The binder covered a patch of β-strands and adjoining loops on a cell surface protein from Methanosarcina. Much of this surface consisted of small residues, notably serine, threonine and valine, set around an exposed phenylalanine and a few acidic side chains. The binder was a 124-residue nanobody (VHH), numbered here sequentially along its chain rather than by an antibody scheme.

Target sequence: MGDSDTRNRKYPFGDNGTEIEASGTVTKPENGFVNVDGAEYFWLTGSYTGNSSSVTINVLGYADENDNGDVIRTMTLGTGATSGKMIVEGGLPFVKIEGFNGDTVNPATLKVVLNIVR

Starting nanobody sequence: QVQLQESGGGLVQAGGSLRLSCTVSGRTRSTRDMGWFRQAAGKGREFVAAMYLPTEITYHTDSVKGRFTISKDSAKNTMYLQMNSLKPEDTAVYYCAHRSRDGTLLKEEDVSNWGQGTQVTVSS

Predicted complex (target, then binder):
Amino acid sequence: MGDSDTRNRKYPFGDNGTEIEASGTVTKPENGFVNVDGAEYFWLTGSYTGNSSSVTINVLGYADENDNGDVIRTMTLGTGATSGKMIVEGGLPFVKIEGFNGDTVNPATLKVVLNIVR
Amino acid sequence: QVQLQESGGGLVQAGGSLRLSCTVSGRTRSTRDMGWFRQAAGKGREFVAAMYLPTEITYHTDSVKGRFTISKDSAKNTMYLQMNSLKPEDTAVYYCAHRSRDGTLLKEEDVSNWGQGTQVTVSS
Repeated sequence: MGDSDTRNRKYPFGDNGTEIEASGTVTKPENGFVNVDGAEYFWLTGSYTGNSSSVTINVLGYADENDNGDVIRTMTLGTGATSGKMIVEGGLPFVKIEGFNGDTVNPATLKVVLNIVR
Repeated sequence: QVQLQESGGGLVQAGGSLRLSCTVSGRTRSTRDMGWFRQAAGKGREFVAAMYLPTEITYHTDSVKGRFTISKDSAKNTMYLQMNSLKPEDTAVYYCAHRSRDGTLLKEEDVSNWGQGTQVTVSS
């Protein structure tokens, strides 16, 4: 999580992003969840730097801490558009954000901002 | 625990085709990637191909790109490696692999579980 986190604005990949190695996955937060219980929706803004040809962002939704999680939304960024934004409607109280770097050679530094609307 | 069981290996002539299967059992819900490694006699185990399961995006080592295709049948909990245009240098023991933690299947050390391996022999 980021140092700039507030109750309704979260930086699960940190204020300056997190590096994802070639064909790699990083899921945040590593421990615990982003709590979106009671939210109408949240905005997810994703951006990456580096020479990767693609980065996929998955929102994983969890009913409780024993849930394995399901992908509820997906957004793929690439060389044509290395940033993007999506709305994730509520329903599940807990989320994690997973980044997958689809480039087999080049790393990517992924930044994610969640803006929670309650 | 996750268990992986390979099948479909065998002897095939150069230019031929073979399909490997990997059946997955146990607690699989945390799996991120599944894929295939291979080990030729006297060599280290090397990455071949994998699928990032949440979006089914696939990736391959350069030497098999265009010849090998990875796919899945979720109803059967089975991952496939379709190998076409086989060459003698593809001869190896092929291992199914899965990853349940952060990392990449490009690295052998990031594999969470291995299958027992199945031999593929390509004759000239």

All structures were computed, and each verdict rested on a predicted score for the interface, not on a measured affinity. A script chose the mutations, and each variant was made from the running best and compared with it.

## Variant 1: L106→G

The CDR3 mutation L106→G was predicted to destabilize the complex. The leucine had rested against target A22 and S23, whereas glycine kept no lasting contact. Nearby, binder T104 lost its hydrogen bond to the backbone of target A22, suggesting that the leucine both covered the surface and helped to position its own loop.

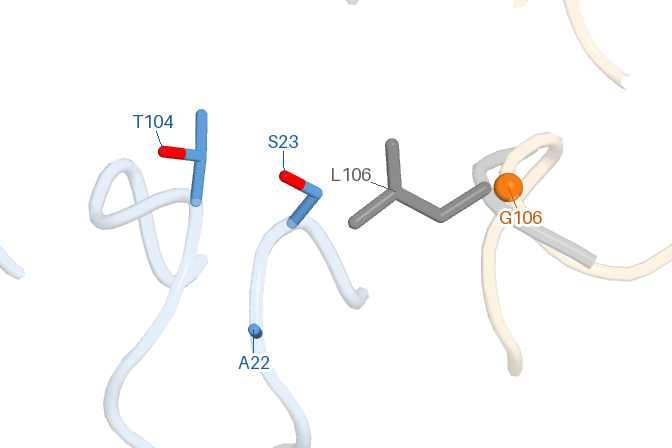
The L106→G site beside target A22, S23 and T104, with the old side chain in gray, the new residue in orange and target residues in blue. The close-ups each come from a single predicted structure, whose polar contacts are dashed; the text goes by what most predictions agree on, which may be fewer bonds.

## Variant 2: G103→N

With G103→N, also in CDR3, the nanobody was predicted to bind far more weakly. The glycine had formed a backbone-to-backbone hydrogen bond with target T25, and the variant could not be placed on the target with confidence. Such pairing brings two main chains close together, so there may have been no room for a side chain.

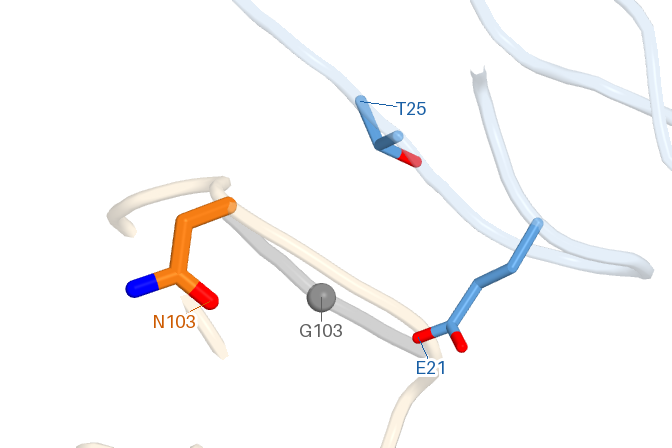
The G103→N mutation with target E21 and T25.

## Variant 3: Y59→L

Y59→L in CDR2 was inferior by the score. The tyrosine had lain against target S23, F100 and T104, but leucine only grazed S23 and T104 and missed F100. Binder Y52 gained contact with target T25, while binder L106 lost contact with target A22. The shorter side chain probably could not span the area covered by the ring.

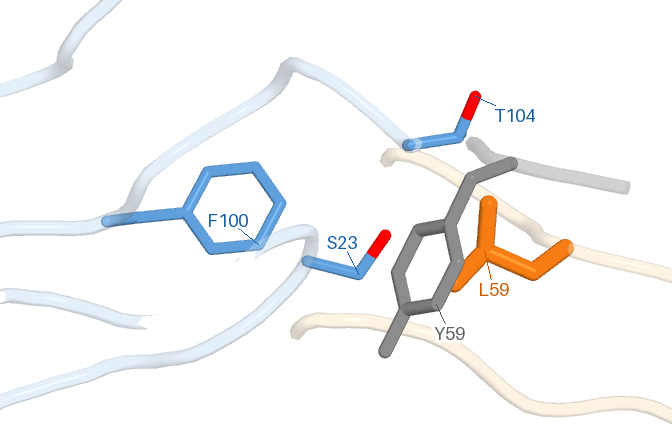
The Y59→L mutation with target S23, F100 and T104.

## Variant 4: L106→Q

Weaker binding was predicted for L106→Q. Glutamine stayed against target S23 and formed a hydrogen bond to it, but gave up the leucine's contact with target A22. A polar group must shed water to enter an interface, and the new bond apparently did not repay the loss of nonpolar packing.

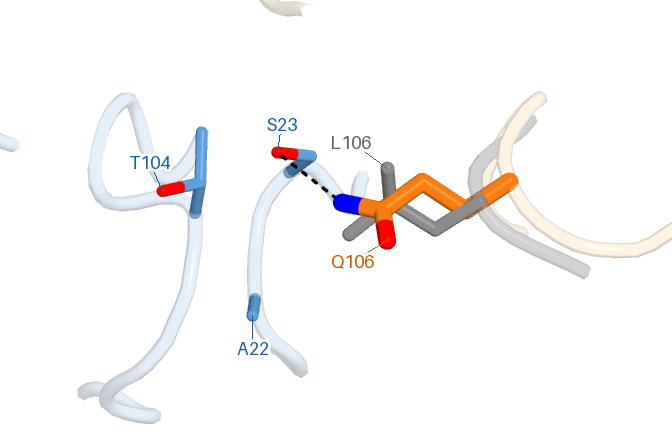
The L106→Q mutation with target A22, S23 and T104.

## Variant 5: G103→R

The mutation G103→R was predicted to destabilize the complex severely. In place of the glycine's backbone pairing with target T25, the model offered no reliable binding arrangement. Asparagine and arginine differ in size and charge, so their shared outcome pointed to a need for glycine's compactness or its unusual backbone freedom.

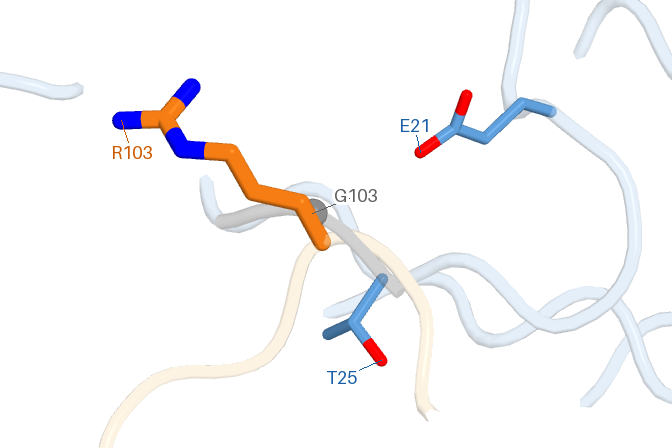
The G103→R mutation with target E21 and T25.

## Variant 6: D110→G

D110→G in CDR3 was predicted to stabilize the complex, and the variant became the running best. The aspartate had sat near target E21, placing two negative charges together where binder K107 formed a salt bridge. Glycine made no persistent contact, so the benefit plausibly came from removing repulsion. Binder Y52 also gained packing against target T25, and binder L106 against target T104.

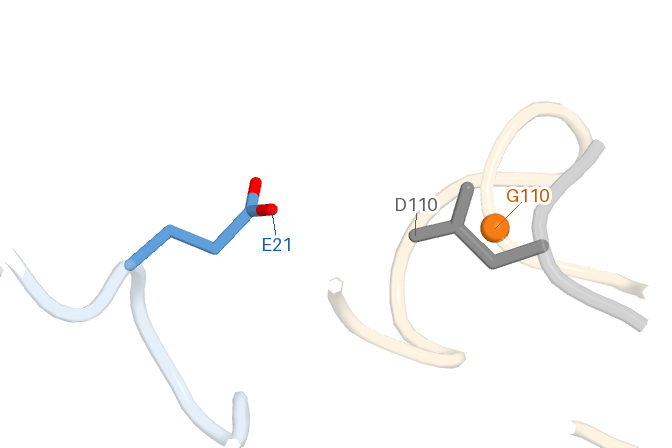
The D110→G mutation with target E21.

## Variant 7: Y52→K

By the score, Y52→K in CDR2 was far inferior. The tyrosine had packed against target T25, E98 and F100 while hydrogen bonding to N58 and E98. With lysine, the position of the nanobody became uncertain. Although a positive charge might seem suited to E98, a flexible chain probably could not replace a rigid ring that offered both a packing face and a well-placed hydroxyl.

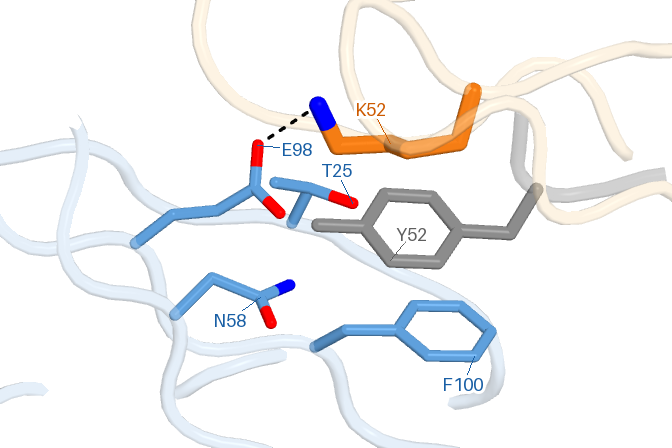
The Y52→K mutation with target T25, N58, E98 and F100.

## Variant 8: L106→H

The L106→H variant was predicted to bind much more weakly. Leucine now touched target A22, S23 and T104, of which histidine retained only S23. As with glycine at this position, binder T104 lost its hydrogen bond to the backbone of target A22. The flat, polar ring seemed a poor fit, and its effect appeared to spread along the loop.

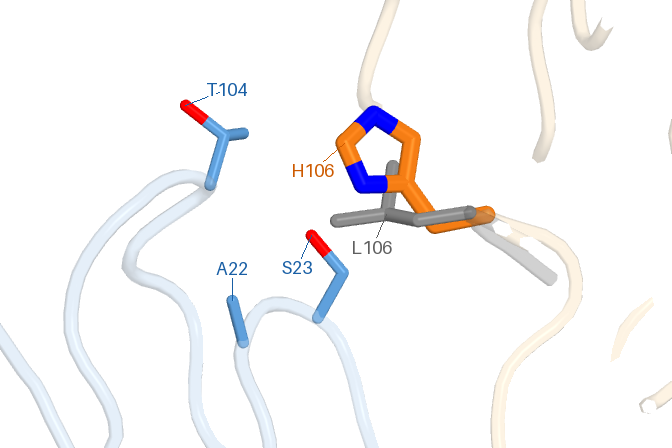
The L106→H mutation with target A22, S23 and T104.

## Variant 9: R29→P

R29→P in CDR1 left the score essentially unchanged and was not carried forward. The arginine had leaned on N68 in a target loop, whereas proline had no consistent partner. That contact therefore seemed to contribute little.

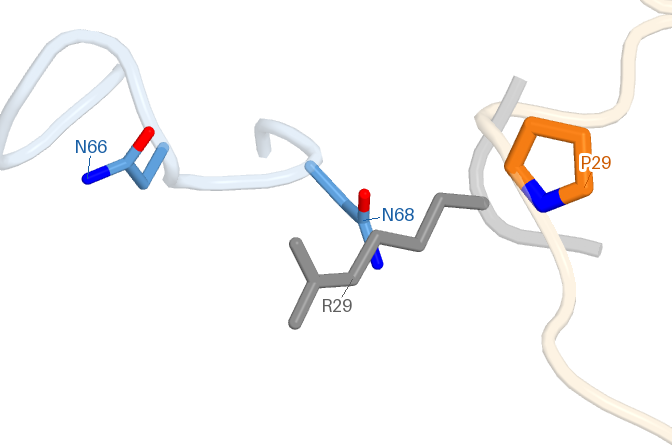
The R29→P mutation with target N66 and N68.

## Variant 10: L106→I

Predicted binding was about the same with L106→I, and the running best kept its leucine. Isoleucine preserved the contacts with target A22 and S23, though not with target T104. Among the replacements tried here, only this one remained against A22, and only this one matched leucine, implying a preference for a branched aliphatic side chain.

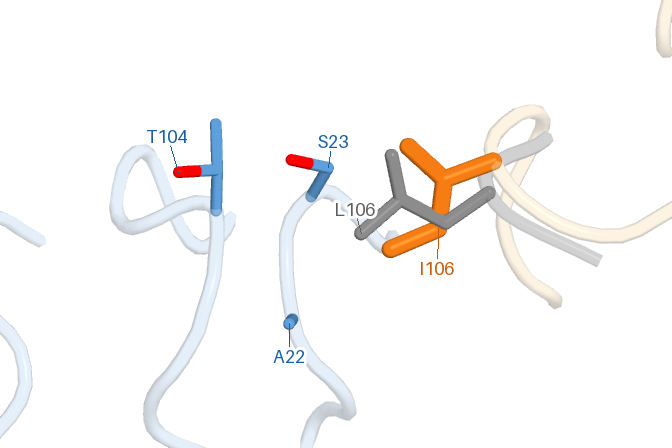
The L106→I mutation with target A22, S23 and T104.

## Variant 11: I57→F

The CDR2 variant I57→F was superior by the score and took over as the running best, with G110 retained. Isoleucine had contacted only target F100, while phenylalanine also reached target G102. A glycine leaves its backbone exposed, which may have given the broad ring a surface to lie on. The gain came even though binder D102 now sat near the similarly charged target E98.

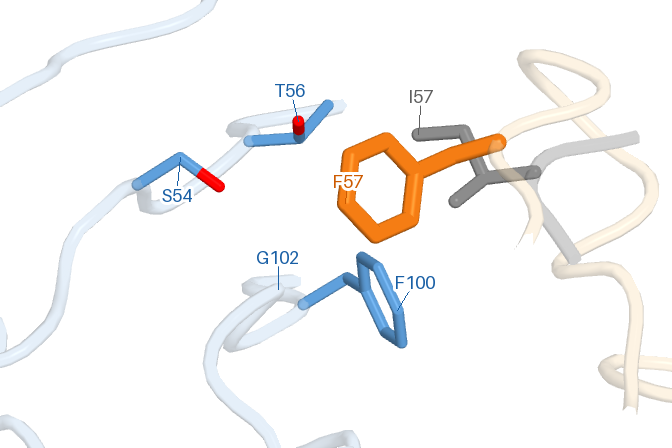
The I57→F mutation with target S54, T56, F100 and G102.

## Variant 12: T104→A

A large destabilization of the complex was predicted for T104→A in the binder's CDR3. The threonine had packed against target E21 and hydrogen bonded to the backbone of A22 and S23. Alanine, which has no hydroxyl, kept the packing but neither bond. Binder D102 was no longer close to target E98, yet any relief of repulsion seemed minor beside the loss of these anchoring bonds.

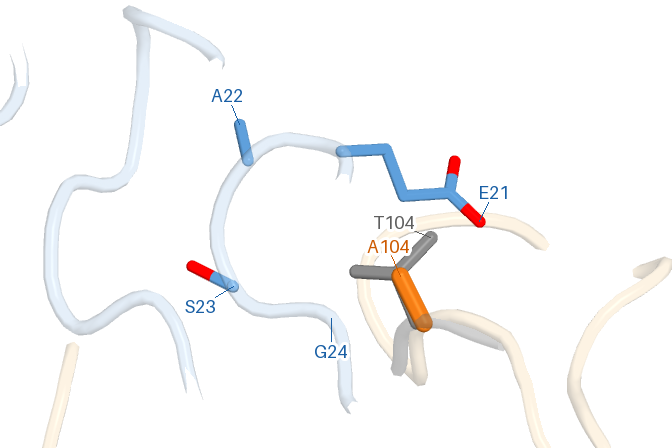
The binder's T104→A mutation with target E21, A22, S23 and G24.

## Variant 13: Y59→L

Y59→L, now made in the design carrying G110 and F57, was again predicted to weaken binding. Of the tyrosine's partners, target S23, F100 and T104, leucine kept only T104. Binder R99 also lost its hydrogen bond to target T25, and binder D102 no longer lay near target E98. Leucine missed F100 in both backgrounds, and the new ring at binder position 57 evidently did not compensate.

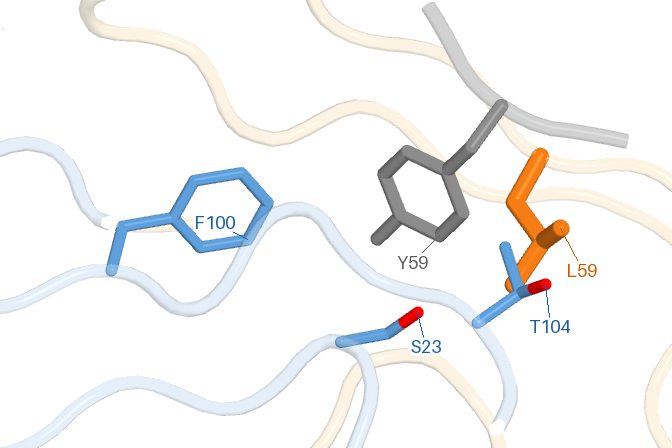
The Y59→L mutation with target S23, F100 and T104.

## Variant 14: R32→K

With R32→K in CDR1, the nanobody was predicted to bind more tightly, making this variant the running best. Arginine had packed against target E98 and formed a salt bridge with it. Lysine gave up the packing, kept the salt bridge and added a hydrogen bond to target T27, while binder D102 gained one to target T25. The smaller charged group may have fitted this polar cluster more readily.

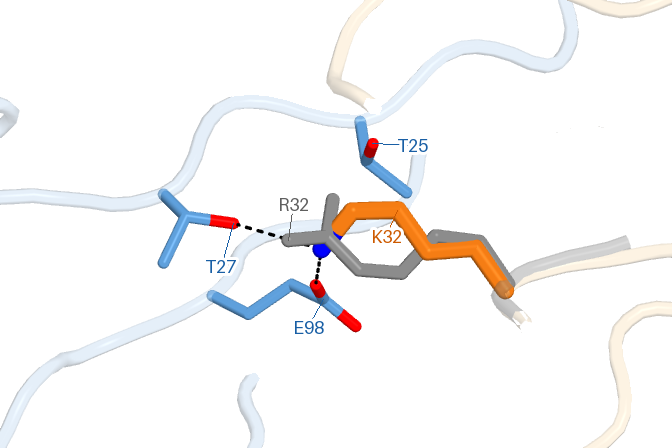
The R32→K mutation with target T25, T27 and E98.

## Variant 15: T104→F

Making T104→F in the binder gave a variant far inferior by the score. The threonine had touched target E21 and bonded to the backbone of A22 and S23, but no dependable arrangement emerged with phenylalanine. Like alanine, it lacked the hydroxyl that probably anchored this part of the loop, and its bulk may also have crowded the target.

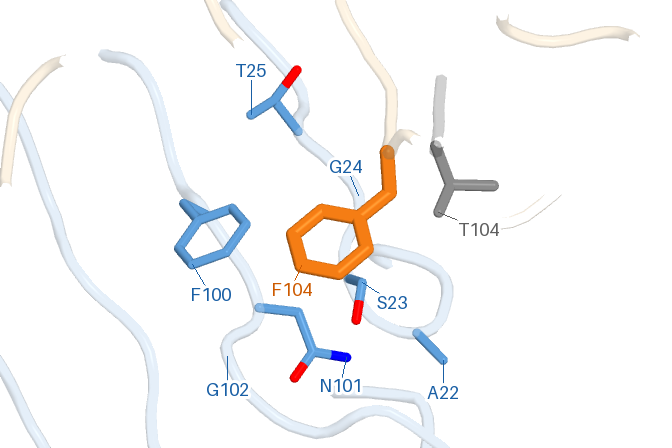
The binder's T104→F mutation laid onto the earlier design's pose, with target A22, S23, G24, T25, F100, N101 and G102.

## The resulting design

The best design overall was variant 14, which combined D110→G, I57→F and R32→K. It was far superior to the starting nanobody by the score, and its interface was predicted with confidence.

Final nanobody sequence: QVQLQESGGGLVQAGGSLRLSCTVSGRTRSTKDMGWFRQAAGKGREFVAAMYLPTEFTYHTDSVKGRFTISKDSAKNTMYLQMNSLKPEDTAVYYCAHRSRDGTLLKEEGVSNWGQGTQVTVSS

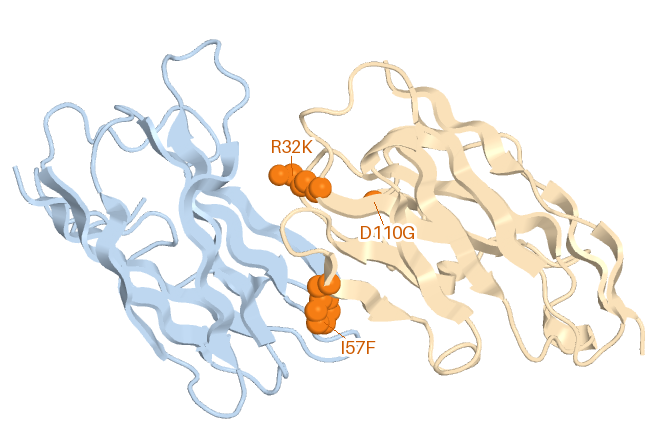
The whole final complex, with the target in pale blue, the binder in pale orange and the side chains that differ from the start as orange spheres.

## What the predictions favored

Along target residues E21 to T27, the predictions favored a closely fitted CDR3. This called for glycine at binder position 103 to pair with the backbone of target T25, threonine at 104 to bond to the target backbone at A22 and S23, and leucine or isoleucine at 106 to cover those same two residues. Binder R99, D102 and K107 supplied further polar contacts, but were never mutated.

Around target F100, the predictions favored aromatic side chains in CDR2: tyrosine at 52, which also bonded to target N58 and E98, phenylalanine at 57 and tyrosine at 59. Near target E98 and T27, lysine was preferred to arginine at binder position 32, whereas the contact made by binder R29 appeared dispensable.

The features to avoid in the binder, by these predictions, were a side chain at 103, loss of the hydroxyl at 104, glycine or a polar residue at 106, loss of the rings at 52 and 59, and a negative charge at 110 beside target E21.